Scientist: How does this starting minibinder sit on its target, an HTH cro/C1-type domain-containing protein?

Target: METVIFSSKEVRELTDHLGAIMKKVPLHPIKTEAEHDQAVRVLNGLLDSGAADEAHPLAPLAAALGDVIADFADMHHEIPEASPPEVLRELMAQHGLKQTDVPEIGSQGVVSEILSGKRELNARQIAELSRRFHVSPAVFFEATLA

Starting binder: MEELSRSEFEVYFYHFIRKLRKLIKKGDKVEFLKLYVQAKRFFEKYDSPFADEYLEELDELYRDYFYGQ

Backbone model:
């Protein structure tokens, strides 16, 4: 794998341009609510300028600031990954299904326990749900450990 | 419950929708569904007309991608 090497001149040029950008757009990690509020205001301004459109020249900048804001939000607003019960609940809602409408995985009581997390989905139930909703079984598993 | 401003709702929606659209371009339905459910759960925590509006937009994106409607 080839490593990118920057000359001293290139490092200075990047530093100057980044400095100019950061006078307007706070790309540093957010540590306080005041910094978060300012970053949100700046991102709203970028979006109002059209940067939500992927074709806009500033779209990469808006995306980077969005990721910086999201990092703070994960720490303070708790945005956990979807659990298998939550995926099932949403699939049922999108298909207008009540707990009695999935008999292939169990009675209403069994479905209720699965949705509340009191009972885990087993391999056969996951296979039936995958067939019913036309989704990969992978949607019913927790995220892979690092 | 912690409340979000209108601006925060817009920024968080931008965050989710941008990533969801990238997953559509990749054809990654597994990661799309997981992120979509995560976004739905995030906005469902709030009793706000702004969250309700974004929930509707998320649902339209999901149905369009999975069922072409």
């Amino acid at each position: 794998m080839e490593t990118v090497i920057f000359s001293s001149k290139e490092v200075r040029e990047l530093t100057d341009h980044l400095g100019a950008i950061m006078k307007k757009v706070p790309l540093h990690p957010i540590k306080t609510e005041a910094e978060h509020d300012q970053a949100v205001r700046v991102l709203n301004g970028l979006l109002d300028s059209g940067a939500a459109d992927e074709a806009h020249p500033l779209a990469p900048l808006a995306a980077a600031l969005g990721d910086v804001i999201a990092d703070f939000a994960d720490m303070h607003h708790e945005i956990p990954e979807a659990s298998p019960p939550e995926v099932l609940r949403e699939l049922m809602a999108q298909h207008g299904l009540k707990q009695t409408d999935v008999p292939e995985i169990g009675s209403q009581g069994v479905v209720s326990e699965i949705l509340s997390g009191k009972r885990e989905l087993n391999a056969r139930q996951i296979a039936e749900l995958s067939r019913r909703f036309h989704v990969s079984p992978a949607v019913f598993f927790e995220a892979t450990l690092a | 419950m912690e409340e979000l401003s209108r601006s925060e709702f817009e920024v968080y929606f931008y965050h989710f929708i941008r990533k969801l659209r990238k997953l559509i371009k990749k054809g990654d339905k597994v990661e799309f569904l997981k992120l979509y459910v995560q976004a739905k759960r995030f906005f469902e925590k709030y009793d706000s007309p702004f969250a309700d509006e974004y929930l509707e937009e998320l649902d339209e994106l999901y149905r369009d991608y999975f069922y072409g409607q």

Colleague: Binder helix 1 lays V11, Y12 and Y14 against a largely nonpolar surface that includes target V40, L43, L47 and A73. Helix 2 covers target I79, V87 and V139 and meets acidic E86 and E90, while helix 3 reaches target Q94 and H95. Every structure and effect here is computed rather than measured.

Scientist: Binder S7 hydrogen-bonds to target N44, and binder H15 rests on target A70. Real talk, is S7E with H15N bad news for binding?

Colleague: No, good news: predicted binding rises, and this becomes the running best. Binder E7 lies against target N44 with a backbone hydrogen bond, and binder N15 bonds to the backbone of target G66. A short amide may suit the backbone that glycine leaves exposed, though either mutation could be responsible.

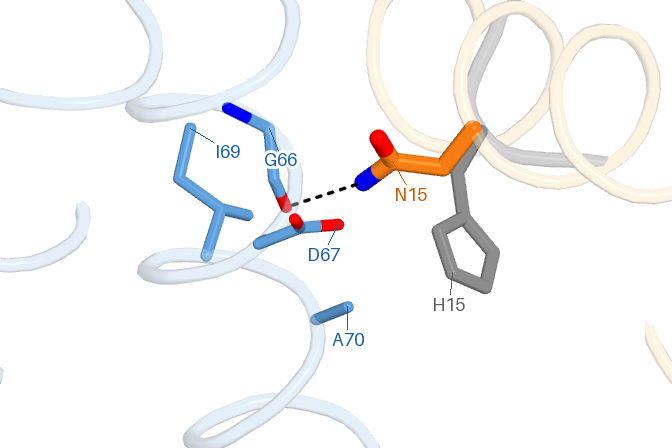
H15N near target G66, D67 and A70, with the old side chain gray, the new one orange and target residues blue. Each close-up shows one of several predicted models, with close polar atoms joined by dashes; a bond that most other predictions lack is treated as absent in the text.

Scientist: Binder N15 now holds target G66, and binder Y36 hydrogen-bonds to target E90 and Q94. True or false: N15Y with Y36H would cost some binding.

Colleague: True, much predicted binding is lost. The new tyrosine moves onto target A70 and M75, and the histidine only grazes target E90 and Q94. Losing the backbone bond, the packing against E90, or both may explain it.

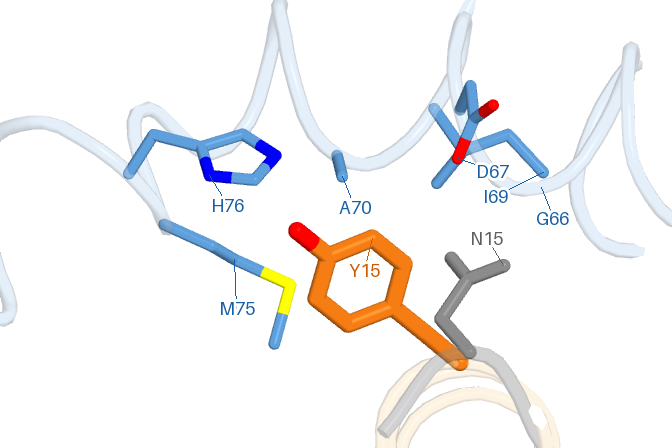
N15Y beside target G66, A70 and M75.

Scientist: Binder E7 and N15 meet target N44 and G66, while binder V37 nestles among target A82, E86, V87 and E90. True or false: compared with the running best, E7M, N15M and V37A change binding very little.

Colleague: False; modelled binding deteriorates. The methionines keep contact without the hydrogen bonds, and alanine reaches only target V87. Lost polar anchoring and an underfilled pocket are both plausible causes.

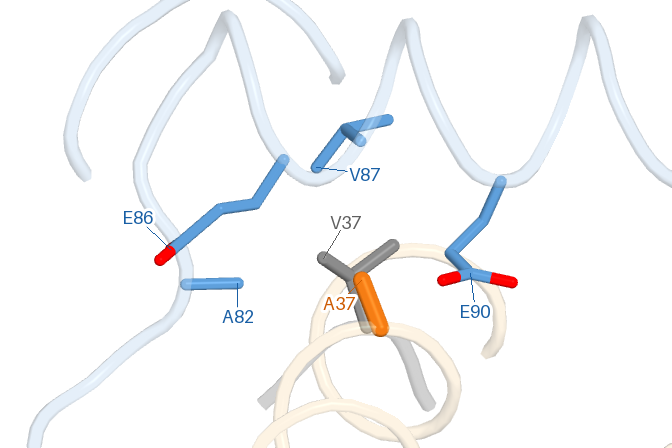
V37A among target A82, E86, V87 and E90.

Scientist: Binder R18 touches target A63 and forms a salt bridge with D67; binder D59 hydrogen-bonds to target Q94. Is R18Y with D59T bad news?

Colleague: Yes, predicted binding suffers badly. Tyrosine keeps only the contact with target A63, threonine has no lasting partner, and binder Y36 also releases target Q94. A bulky ring at 18 or a loosened grip around Q94 may be the trouble.

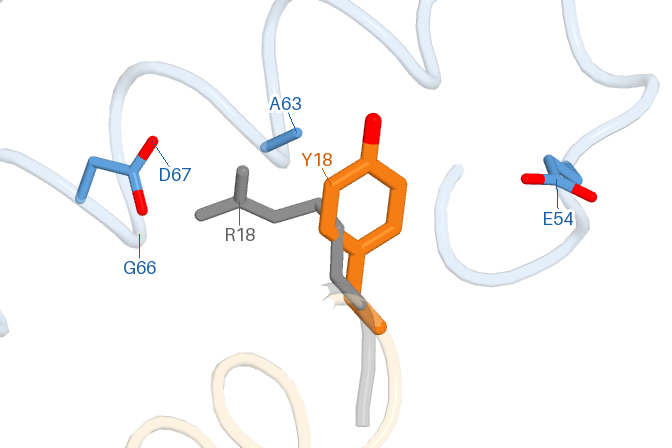
R18Y near target E54, A63 and D67.

Scientist: Binder Y14 sits among target L43, L47, A52 and A62, bonding to the A63 backbone. Binder F42 leans on target I79. True or false: Y14R with F42Y would cost binding.

Colleague: True, binding is lost in the prediction. Binder Y42 still meets target I79, but the arginine finds no stable contact. A charged group probably suits that greasy pocket poorly, although this step doesn't isolate it.

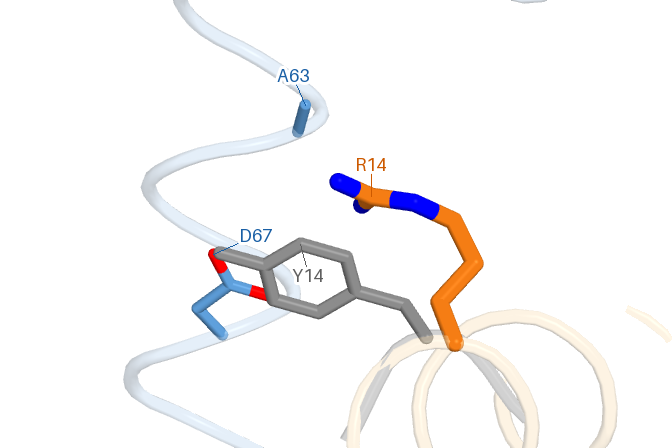
Y14R near target A63 and D67, with the old binder laid onto the new pose.

Scientist: Binder L4 brushes target H77, binder R18 pairs with target D67, and binder K45 now has no regular partner. True or false: L4T, R18L and K45H change binding very little.

Colleague: True, as modelled, so the running best stands. Positions 4 and 45 make no lasting contact, while the new leucine stays on target A63. The salt bridge from 18 therefore looks dispensable, at least in this combination.

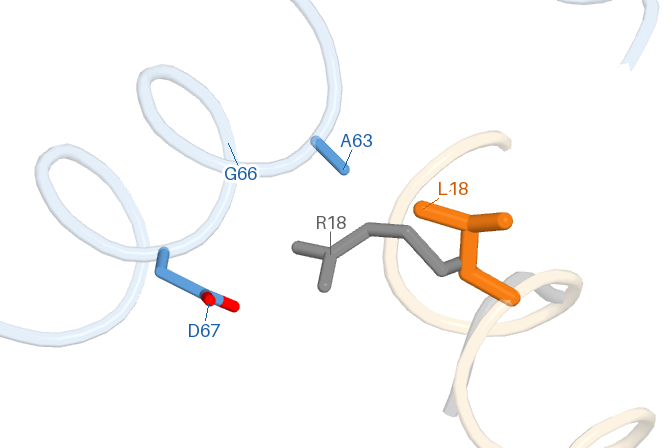
R18L beside target A63, G66 and D67.

Scientist: Binder Y14 fills its pocket, Q38 bonds to the backbone of target I79, and binder Y67 bonds to target H95. Real talk, are Y14F, Q38K and Y67L bad news?

Colleague: No, the prediction is neutral, and they aren't kept. Phenylalanine fills the pocket without a hydrogen bond, lysine pairs with target E81, and leucine scarcely reaches target H95. The ring at 14 may matter more than its hydroxyl, or gains and losses may cancel.

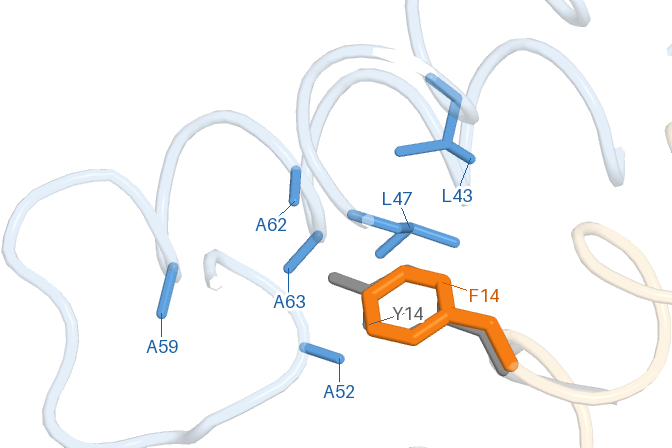
Y14F among target L43, L47, A52, A62 and A63.

Scientist: Binder L4 skims target H77, binder V11 presses on target V40 and L43, and binder Y14 occupies the adjoining pocket. True or false: L4Y, V11H and Y14W would cost binding.

Colleague: True, and the computed loss is large. Binder Y4 still only skims target H77, histidine leaves the valine's patch, and tryptophan makes no stable contact. Binder E7 also loses target N44, suggesting that this face cannot seat the larger side chains.

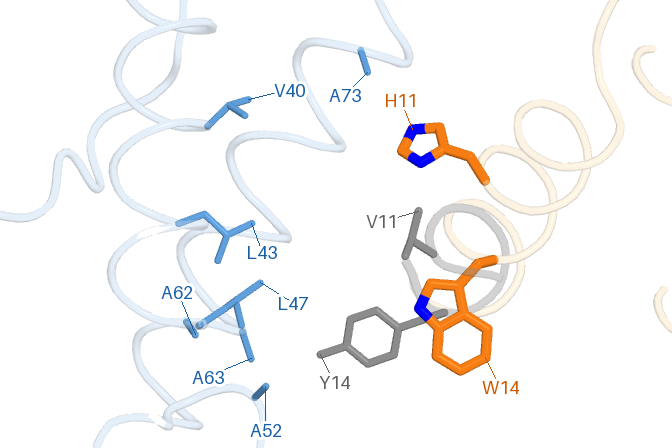
Y14W and V11H near target V40, L43, L47 and A73.

Scientist: Binder V30 touches target A138 and V139, while binder K45 is unpartnered. True or false: V30L with K45E changes binding very little.

Colleague: True, by prediction. Leucine also reaches target S136, but binder K34 loses its hold on target V139 and F141, perhaps offsetting that. The glutamate stays unpartnered, and neither mutation carries forward.

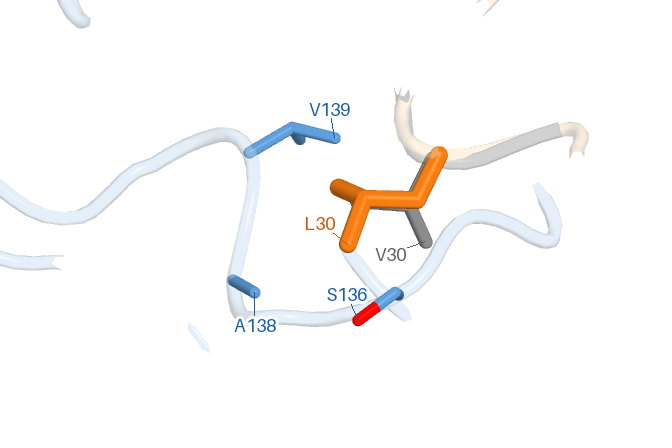
V30L beside target S136, A138 and V139.

Scientist: Starting from that same valine and free lysine, is V30I with K45S bad news?

Colleague: No, it's neutral news for expected binding, and the running best stays. Isoleucine likewise adds target S136, and serine engages nothing consistently. Extra nonpolar bulk at 30 seems to buy little.

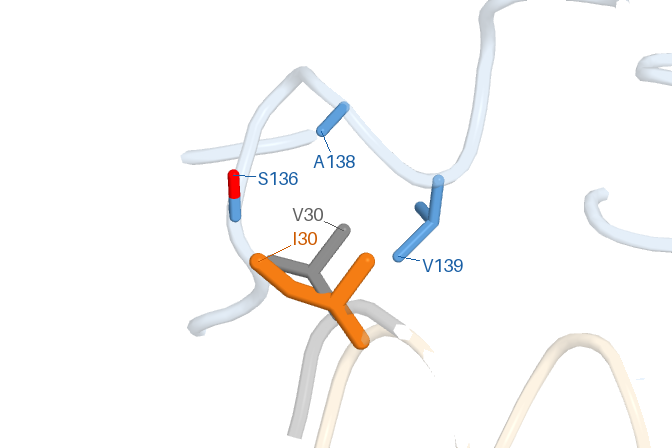
V30I beside target S136, A138 and V139.

Scientist: Binder Q38 lies against target I79 and bonds to its backbone; binder K45 remains free. True or false: Q38M with K45R would cost binding.

Colleague: False; predicted binding is retained, though neither is kept. Methionine touches target I79 without the bond, while arginine bonds to the backbone of target H77. These changes may balance, or both may matter little.

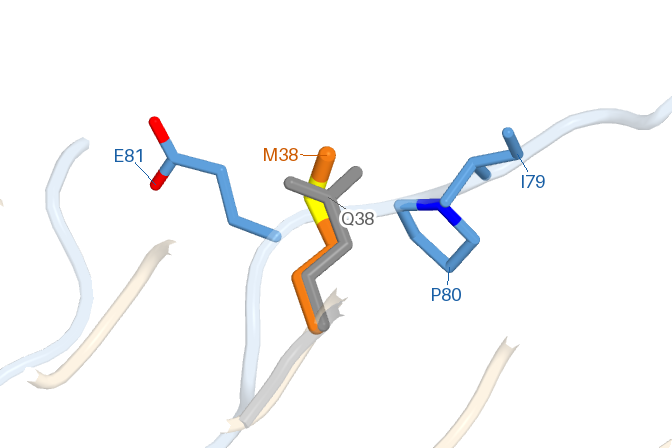
Q38M near target I79, P80 and E81.

Scientist: Binder Y12 hydrogen-bonds to target H36 and H77 and covers I69 and A73. Binder Q38 and Y62 touch target I79 and Q94, respectively. True or false: Y12W, Q38I and Y62H change binding very little.

Colleague: False; modelled binding deteriorates sharply. Isoleucine settles on target P80, E81 and A82, and histidine bonds to target Q94, but tryptophan holds none of the contacts at 12. That makes it the likeliest culprit: it is larger and lacks the hydroxyl suited to those target histidines.

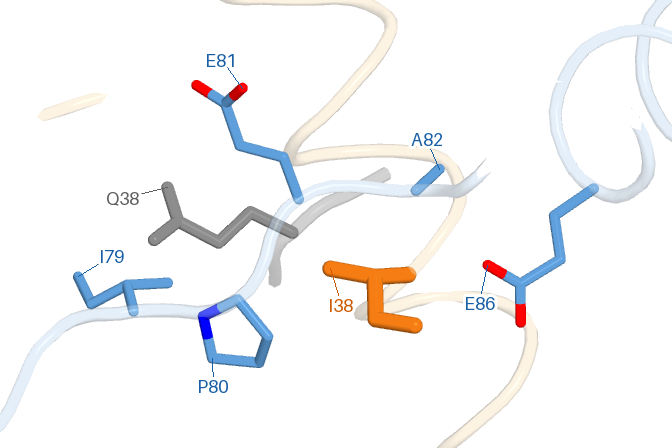
Q38I near target I79, P80, E81 and A82.

Scientist: Binder V30 meets target A138 and V139, and binder F42 meets target I79. Real talk, is V30F with F42V bad news?

Colleague: No, predicted binding is about level, leaving the running best in place. Both replacements keep those partners, so these nonpolar contacts appear tolerant of size.

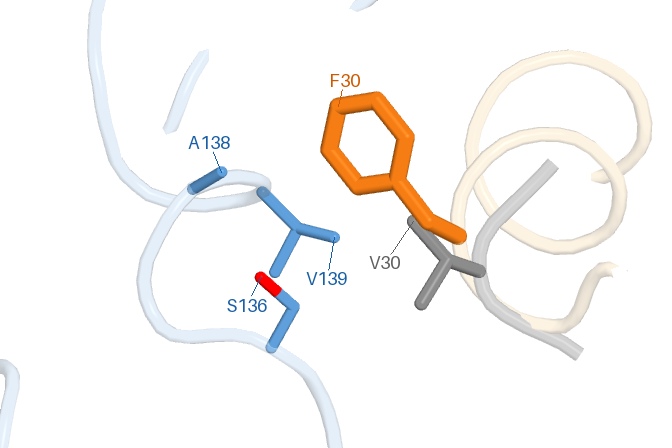
V30F beside target S136, A138 and V139.

Scientist: Binder Y14 and V37 fill their pockets, and binder R41 bonds to the backbone of target P80 and pairs with E86. True or false: Y14M, V37E and R41H would cost binding.

Colleague: True, the predicted loss is severe. The binder can't be placed reliably, so there are no new contacts to interpret. Putting glutamate beside target E86 and E90 could cause repulsion, and removing the ring at 14 could compound it.

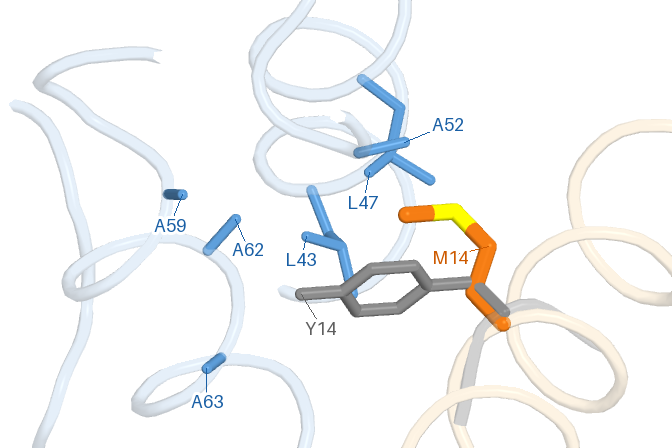
Y14M near target L43, L47, A52 and A62, with the variant laid onto the earlier design's pose.

Scientist: Binder Q38 and R41 hold target I79, P80 and E86. True or false: Q38V with R41H changes binding very little.

Colleague: True, as computed, and neither is adopted. Valine lies along target P80, E81 and A82, and histidine hydrogen-bonds to target E86. Since R41H is tolerated here, the previous step's loss more likely involves Y14M or V37E.

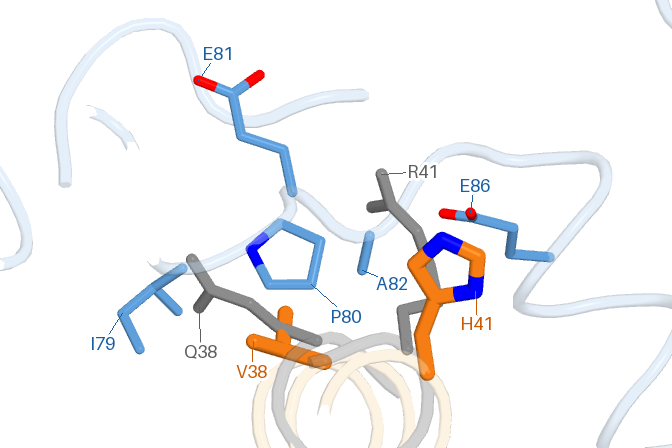
R41H and Q38V near target P80, E81, A82 and E86.

Scientist: Binder E10 hardly reaches target N44, binder Y36 bonds to target E90 and Q94, and binder Q38 holds target I79. Are E10R, Y36F and Q38K bad news?

Colleague: No, good news: predicted binding rises, and all three join the running best. Arginine bonds to target N44, lies on L47 and forms a salt bridge with D48. Phenylalanine stays against target E90, and lysine pairs with target E81. Positive charges facing acidic residues probably help, though no single mutation can claim the gain.

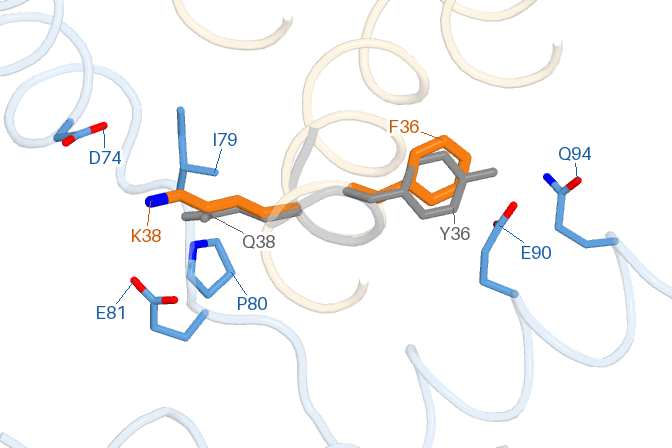
Q38K and Y36F near target I79, E81, E90 and Q94.

Scientist: In that design, binder Y14 keeps its pocket, F42 touches target H77 and I79, and binder L58 has no regular target partner. True or false: Y14F, F42L and L58M would cost binding.

Colleague: True, predicted binding is lost. Binder F14 keeps the pocket but not the bond to target A63, leucine gives up target H77, and methionine stays unengaged. Positions 14 and 42 tolerate similar mutations in earlier combinations, so the contacts don't settle the cause.

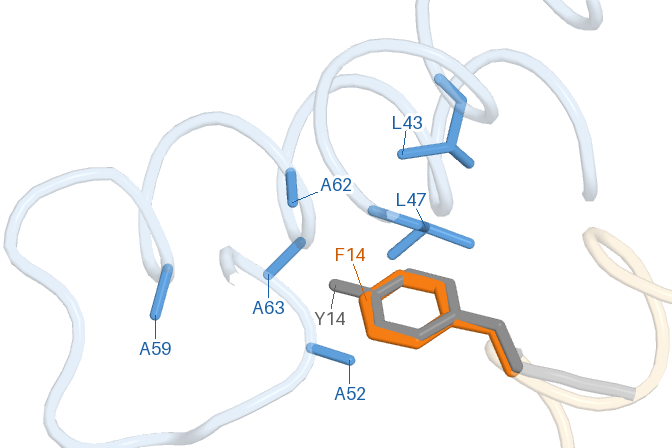
Y14F among target L43, L47, A52, A62 and A63.

Scientist: Which design comes out best overall?

Colleague: The one carrying S7E, E10R, H15N, Y36F and Q38K. It is predicted to bind far better than the start, with a confidently modelled interface.

Final binder: MEELSREEFRVYFYNFIRKLRKLIKKGDKVEFLKLFVKAKRFFEKYDSPFADEYLEELDELYRDYFYGQ

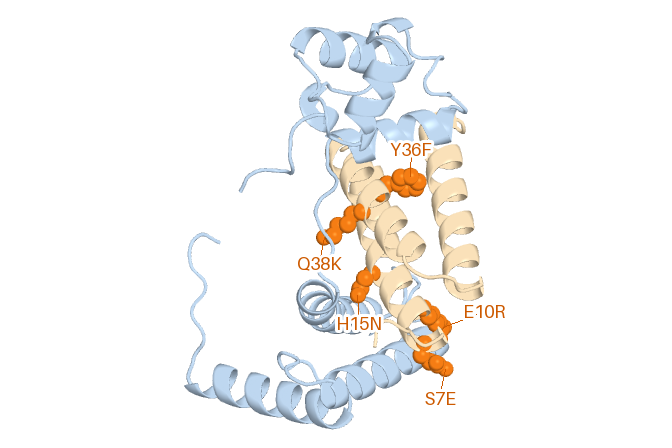
The whole final complex, with the target pale blue, the binder pale orange and side chains that differ from the start as orange spheres.

Scientist: So what does this target want from a binder?

Colleague: The mutations come in groups, so individual roles are inferred. On binder helix 1, the predictions favor a compact nonpolar residue at 11, tyrosine at 12 for the target histidines, and a tyrosine-sized ring at 14 against target L43 and L47. They also favor glutamate at 7 together with asparagine at 15, which reaches the backbone of target G66.

On helix 2, they favor a six-membered aromatic ring at 36 and valine filling the pocket at 37, backed by a hydrogen bond from binder 59, on helix 3, to target Q94. Positive side chains at binder 10 and 38 complement target D48 and E81, although 38, like 30 and 45, accepts varied replacements.

They disfavor combinations that put tryptophan at binder 12 or 14, a flexible chain at 14, histidine at 11 or 36, tyrosine at 15 or 18, or alanine or glutamate at 37. The preferred pattern is snug nonpolar packing, with complementary charges around it.